Biochemist: An aspartate on one of the target's helices is surrounded by nanobody side chains in the starting model. The target is a bacterial DUF6794 domain-containing protein, possibly just one domain of it.

The target sequence is: MVDWNYPRTVDQAVERLISDLSLKDRVYVANLAREDLYLIHISLRSHIGQELGLWSGNKDLIESCRVMSGSPELRADQCPAVILEALWKKLRETHTLREVENKGFRQCGQ

The starting nanobody is: QVQLQESGGGLVQPGGSLRLSCAASGLTSTFSVVGWFRQAPGKEREFVAMILPKYGSTDYADSVKGRFTISRDNGKNTVYLQMDSLKPEDTAVYYCAAADYFTRGSARPSSYDSWGQGTQVTVSS

Predicted starting complex, target first:
């Protein structure tokens, strides 16, 4: 049974997760060092497993996690780590585009 | 602006139970943490329990595991500490504390930005 309510790819899952985060939450995640990613794993693992259908057989998302991680044997319970790393990497991209002050043309960087 | 309002302290006999409440408003982060700490006379504040209110993850000091339960009611923005099987050594002022973001130091009082006024729990015959 296809559940159109679930994301089918890691990229879609990451977009769903970002939509639930405030700007401050996004900055918090983006500023985590890699060794601190376990903090968001502790916070979010159950939520994303349930809300993204990982515990309910969302095979498309699980397969997307396997492709992205290069781990064809990846289990559903390991998928949150793949998704959260992708979330982290995505948010770091959006926070590395910081406009440096320059006189008279602040209109760029939007 | 985080605001914390504690209630529920009192005098109980050994083996008794008590439930503390912490009304916590202004927590907007997905990653916020609420902790309970306690301070006995002449001692430093020590960690008791914490909860990440958004999704309910919890942790406890070893000295209270199996006796204390931290929980939340997000509809009321309230965190509870259910204290069962109370012992005289649980006598202390209990403080609710909050931080906008869970960190690797969240068992330490210095990681918390906002504190309640404290409520006295006395376990005595």
């Amino acid at each position: 049974m296809v559940d159109w309510n679930y994301p089918r790819t890691v990229d879609q899952a990451v977009e769903r997760l970002i939509s639930d985060l405030s700007l401050k939450d996004r900055v918090y995640v983006a500023n985590l060092a890699r060794e601190d990613l376990y903090l968001i794993h502790i916070s979010l693992r159950s939520h994303i497993g349930q809300e993204l259908g990982l515990w309910s057989g969302n095979k498309d998302l699980i397969e997307s996690c396997r492709v992205m991680s290069g781990s064809p044997e990846l289990r559903a319970d390991q998928c949150p780590a793949v998704i959260l790393e992708a979330l982290w990497k995505k948010l770091r991209e959006t926070h590395t585009l910081r406009e440096v002050e320059n006189k008279g043309f602040r209109q760029c960087g939007q | 602006q985080v605001q914390l309002q504690e209630s529920g302290g009192g005098l109980v006999q050994p083996g008794g139970s008590l439930r503390l409440s912490c009304a916590a408003s202004g927590l907007t982060s997905t990653f916020s943490v609420v902790g309970w700490f306690r301070q006995a006379p002449g001692k430093e504040r020590e960690f008791v329990a914490m909860i990440l209110p958004k999704y309910g993850s919890t942790d406890y000091a070893d000295s209270v595991k199996g006796r204390f339960t931290i929980s939340r009611d997000n509809g009321k923005n309230t965190v509870y500490l259910q204290m069962d099987s109370l012992k005289p050594e649980d006598t202390a002022v209990y403080y609710c504390a909050a931080a906008d973001y869970f960190t690797r130091g969240s068992a330490r009082p210095s990681s918390y930005d906002s504190w309640g006024q404290g409520t006295q729990v006395t376990v005595s015959s």

What does the site look like?

Structural biologist: All the structures and binding effects here are computed, not measured in a laboratory. Numbering runs sequentially along each chain, not by an antibody scheme. That aspartate is D25, and the site is mostly helical, with charged K24 and D36 alongside the nonpolar surfaces of L21, Y28, V29, L39, I40, I42 and L44. The binder's F31, in CDR1, lies against much of it, while CDR2 meets the stretch from I42 to H47 and CDR3 spans from K24 to I42. Each trial makes one substitution in the parent sequence, meaning the best design so far.

Biochemist: What does L52K do in the binder's CDR2?

Structural biologist: It is predicted to be very damaging. The leucine rests against the target's S43, whereas with lysine the complex cannot be modelled with confidence. A charge may be unwelcome in that spot, but there are no reliable new contacts to check.

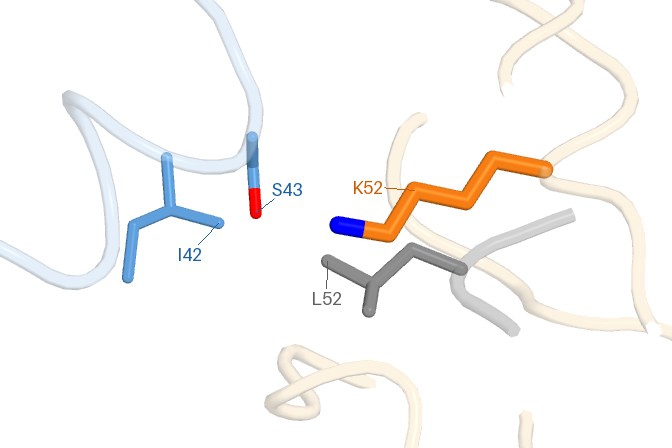
L52K near the target's I42 and S43, with the old side chain in gray, the new one in orange and target residues in blue. Here and below, any dashes link polar atoms that lie close in one sampled model; only those that persist from model to model count as bonds in the text.

Biochemist: And S29I, in CDR1?

Structural biologist: That is expected to hurt. Serine hydrogen-bonds to the target's D25, while isoleucine has no hydroxyl and only grazes it. Binder S57 gains a bond to the backbone of target S43, but T30 leaves target L21, and Y101 loses contacts with target K24 and the D25 backbone. The serine may help seat its neighbours.

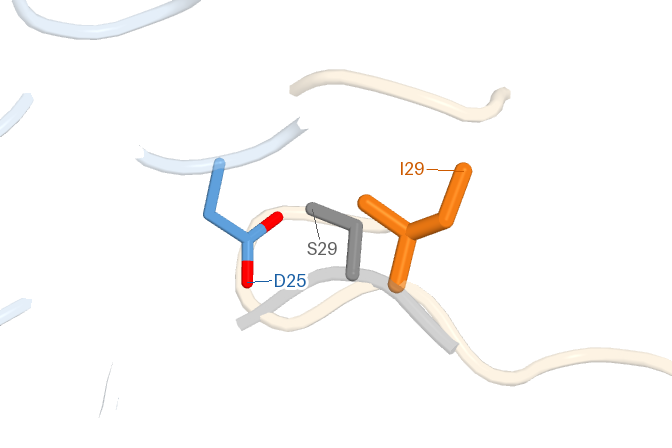
S29I beside the target's D25.

Biochemist: How does T103V fare in CDR3?

Structural biologist: It is predicted to be tolerated, with no real gain, so the parent sequence stays. Threonine and valine are similar in shape, and both just brush the target's L39. The hydroxyl seems to contribute little.

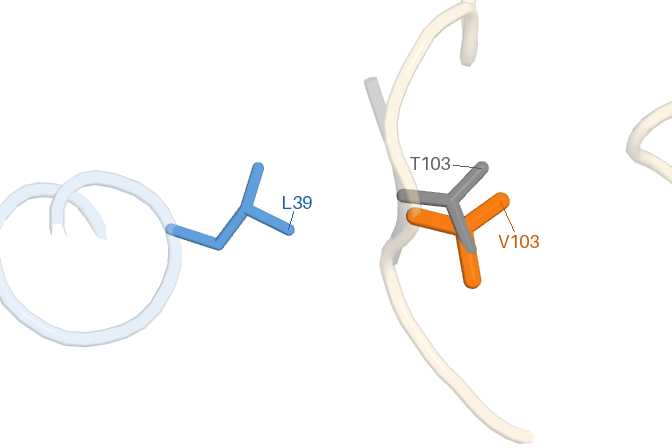
T103V with the target's L39.

Biochemist: What about Y55T, in CDR2?

Structural biologist: Little change is expected, and tyrosine is retained. Its ring lies against the target's L44 and H47. The shorter threonine instead touches target S43 and hydrogen-bonds to its backbone, while binder T30 loses contact with target L21. The new interactions may roughly offset those lost.

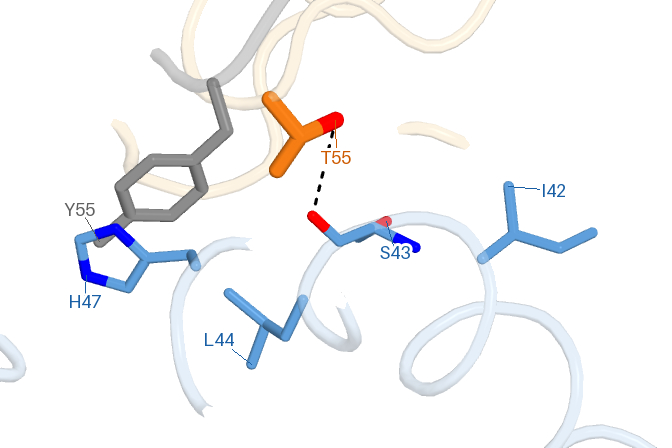
Y55T with the target's I42, S43, L44 and H47.

Biochemist: What happens with R104N, in CDR3?

Structural biologist: The substitution is expected to hurt badly. Arginine forms a salt bridge with the target's D36, and the asparagine variant has no dependable binding geometry. Being shorter and neutral, asparagine cannot reproduce that bridge, which suggests the charge pair anchors this side of the interface.

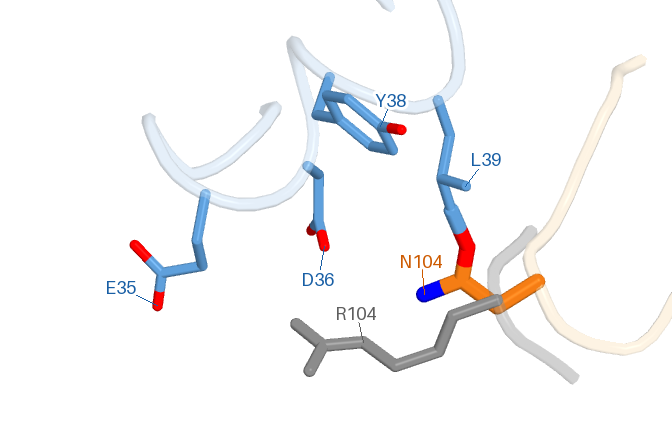
R104N near the target's E35, D36, Y38 and L39.

Biochemist: And T30I, in CDR1?

Structural biologist: It is predicted to be advantageous, and it enters the parent sequence. Threonine touches the target's L21 and bonds to D25 through both side chain and backbone. Isoleucine keeps the L21 contact and the backbone bond, giving up the hydroxyl's bond. Binder Y101 also loses its bond to the D25 backbone. A larger hydrocarbon probably suits the leucine well enough to outweigh both losses.

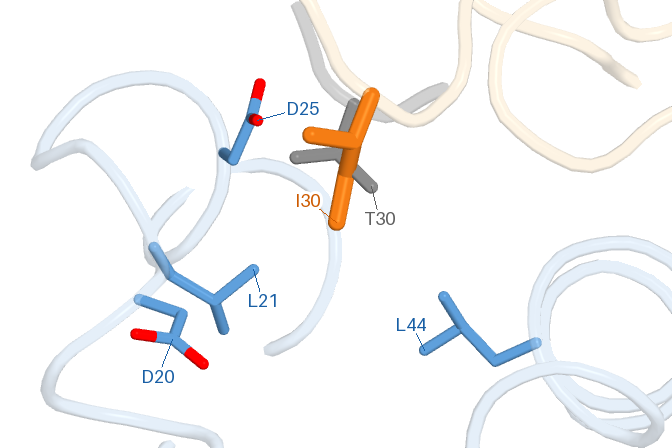
T30I with the target's D20, L21, D25 and L44.

Biochemist: With I30 in place, what does S29Y do?

Structural biologist: Here the prediction is severely damaging. Serine bonds to the target's D25, but with tyrosine no trustworthy arrangement of the complex emerges. Tyrosine has a hydroxyl too, though at the far end of a bulky ring, so size and reach probably matter.

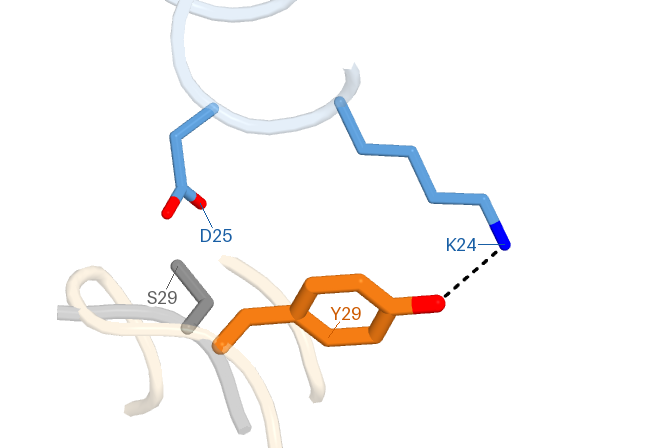
S29Y near the target's K24 and D25.

Biochemist: How about Y55F, in CDR2?

Structural biologist: Removing that hydroxyl is expected to hurt. Phenylalanine still lies against the target's L44 and H47, and touches S43 as well, so the contacts don't explain the decline.

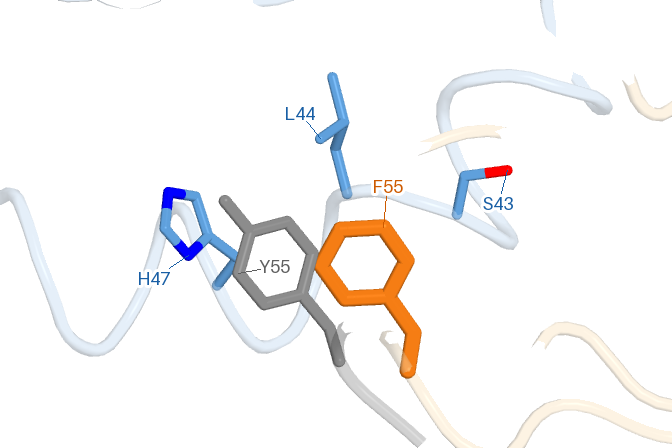
Y55F with the target's S43, L44 and H47.

Biochemist: What comes of Y101N, in CDR3?

Structural biologist: It is predicted to be damaging. Tyrosine covers the target's K24, D25 and Y28, with hydrogen bonds to D25 and the K24 backbone. Asparagine retains only the Y28 contact, and the binder's I30 and F31 both come away from target L21. A small polar group apparently cannot fill the space the ring occupies.

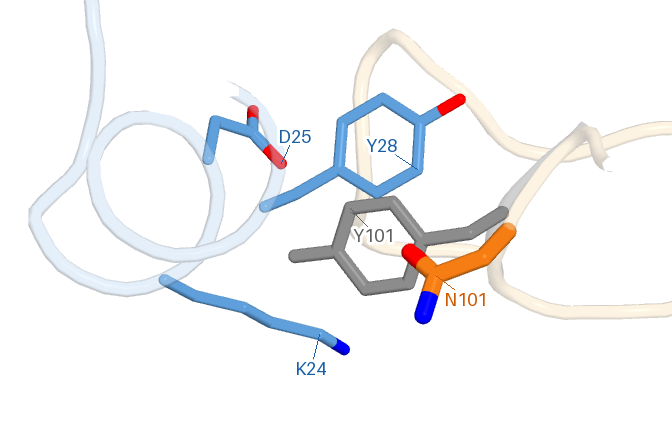
Y101N with the target's K24, D25 and Y28.

Biochemist: And its neighbour, with F102R?

Structural biologist: Arginine there is expected to hurt. Both residues bond to the target's Y28 through their backbone and lie against L39 and I42. With the same partners, the cause is uncertain, but those two aliphatic side chains probably prefer a nonpolar ring to a flexible, charged chain.

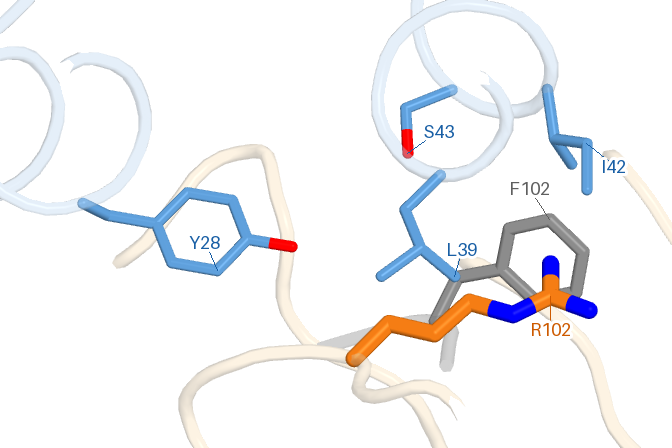
F102R with the target's Y28, L39, I42 and S43.

Biochemist: What does D100E do, also in CDR3?

Structural biologist: It is expected to help, and the parent sequence now carries it along with I30. Glutamate preserves the aspartate's salt bridge to the target's K24, and the binder's T28 gains a hydrogen bond to the same lysine. The extra methylene may let K24 sit where it can reach both partners.

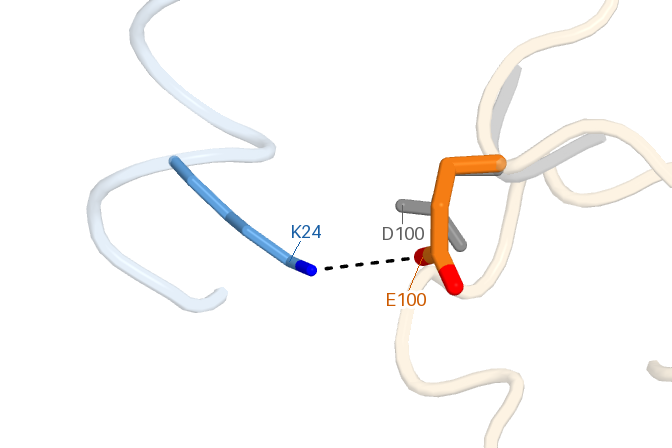
D100E with the target's K24.

Biochemist: How does S111A fare, further along CDR3?

Structural biologist: The predicted effect is neutral, so it is not carried forward. Neither serine nor alanine makes lasting contact with the target. Binder S57 picks up a contact with target I42, to no evident benefit.

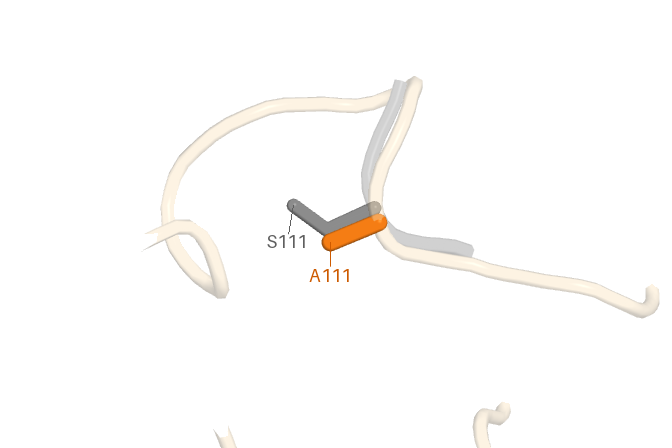
S111A, with no target residue close enough to be drawn.

Biochemist: What does Y55F do now that E100 is present?

Structural biologist: Once again it is predicted to be damaging. In this parent sequence the tyrosine hydrogen-bonds to the target's H47. Phenylalanine keeps the ring contacts with L44 and H47 but cannot make that bond, and binder T28 loses its bond to target K24. Since threonine was tolerated earlier, a hydroxyl may be what this position needs, though the H47 bond cannot account for the earlier phenylalanine result.

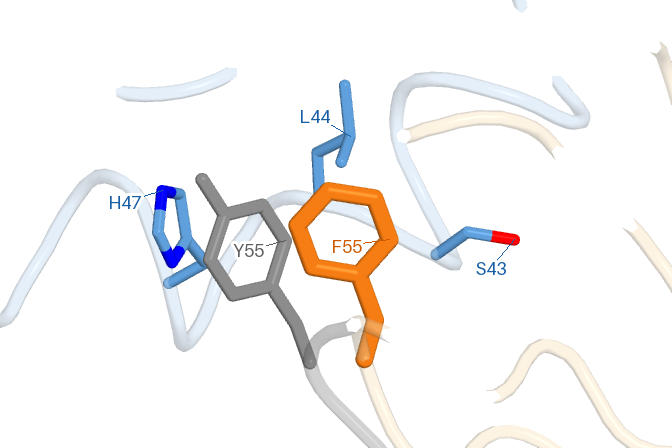
Y55F with the target's S43, L44 and H47.

Biochemist: And L52I, in CDR2?

Structural biologist: That is expected to hurt a great deal. Isoleucine touches the target's S43 just as leucine does, but three hydrogen bonds vanish elsewhere: binder T28 to target K24, the I30 backbone to D25, and Y55 to H47. Only one appears, from binder Y101 to the D25 backbone. Branching nearer the backbone may shift the loops. Taken with the lysine result, this suggests that leucine's particular shape matters.

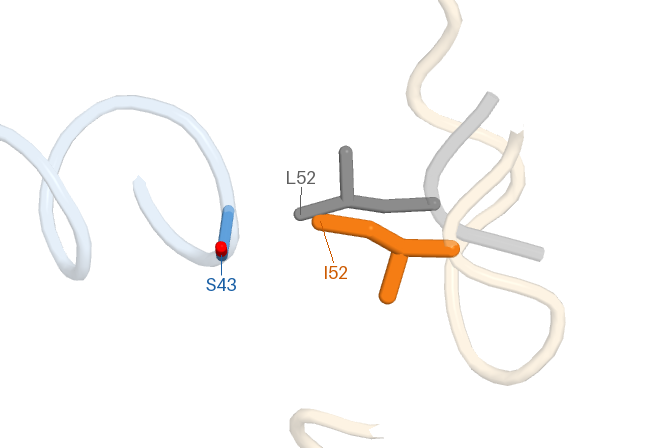
L52I beside the target's S43.

Biochemist: What about S29N, in CDR1?

Structural biologist: The models predict a heavily damaging effect. Asparagine can donate hydrogen bonds, yet it loses serine's bond to the target's D25 and finds no stable replacement. Bonds from binder T28 to target K24, from the I30 backbone to D25 and from Y101 to the K24 backbone go too. All three replacements tried here are larger than serine, so a compact donor seems to fit best.

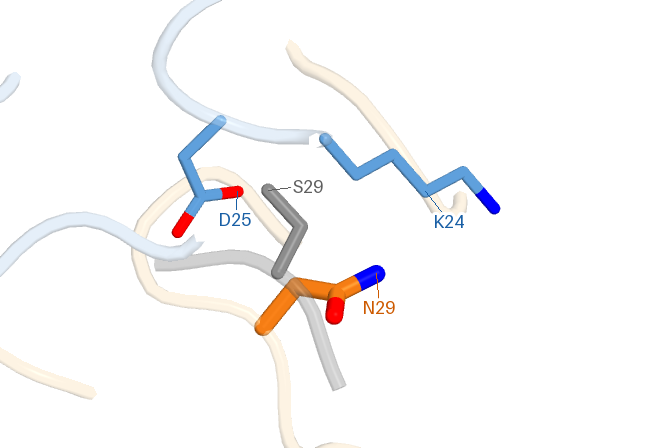
S29N near the target's K24 and D25.

Biochemist: And Y101F, in CDR3?

Structural biologist: It is predicted to be advantageous, and it is kept. Tyrosine lies against the target's D25 and Y28, bonding to D25 and the K24 backbone. Phenylalanine gives up those bonds and settles against K24 and Y28. Since asparagine fared worse, the ring is probably what counts, fitting against the lysine's hydrocarbon stem and the target's tyrosine.

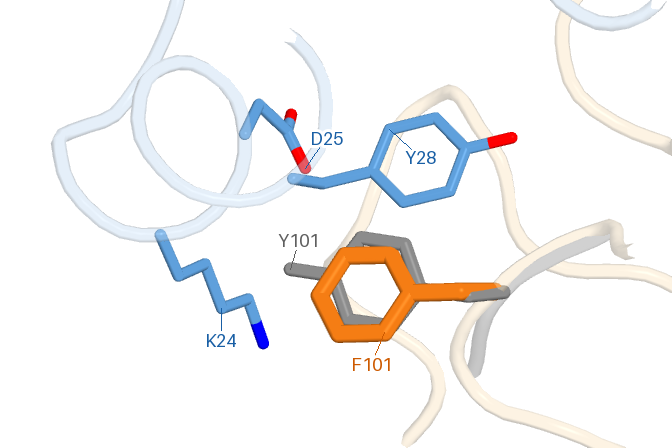
Y101F with the target's K24, D25 and Y28.

Biochemist: Which design is best overall?

Structural biologist: The one combining T30I, D100E and Y101F. It is predicted to bind far better than the starting nanobody, and its interface is modelled with confidence.

Its sequence is: QVQLQESGGGLVQPGGSLRLSCAASGLTSIFSVVGWFRQAPGKEREFVAMILPKYGSTDYADSVKGRFTISRDNGKNTVYLQMDSLKPEDTAVYYCAAAEFFTRGSARPSSYDSWGQGTQVTVSS

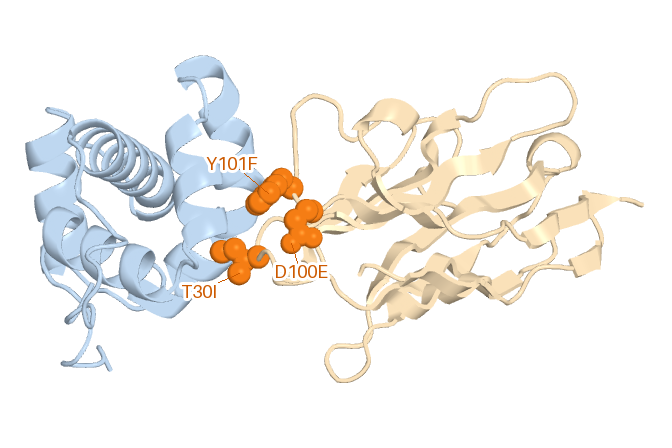
The whole final complex, with the target in pale blue, the binder in pale orange and the side chains that differ from the start as orange spheres.

Biochemist: So what does this target want from a binder?

Structural biologist: The predictions favor nonpolar contact framed by a few precise polar interactions. On the binder, that means isoleucine at 30 against target L21, phenylalanine at 101 against K24 and Y28, and phenylalanine at 102 against L39 and I42. Binder F31 makes the broadest contact, although no trial varies it. Around these, the models prefer serine at 29 for target D25, glutamate at 100 for K24, arginine at 104 for D36 and leucine at 52 beside S43. Position 55 seems to suit a hydroxyl-bearing side chain, while 103 and 111 accept the conservative substitutions tried.

The predictions argue against enlarging binder position 29, swapping leucine 52 even for isoleucine, shortening and neutralizing 104, putting phenylalanine at 55, or replacing the rings at 101 and 102 with polar or charged groups. Nor is every hydrogen bond worth keeping: at 30 and 101, giving up a hydroxyl for a nonpolar side chain is expected to help.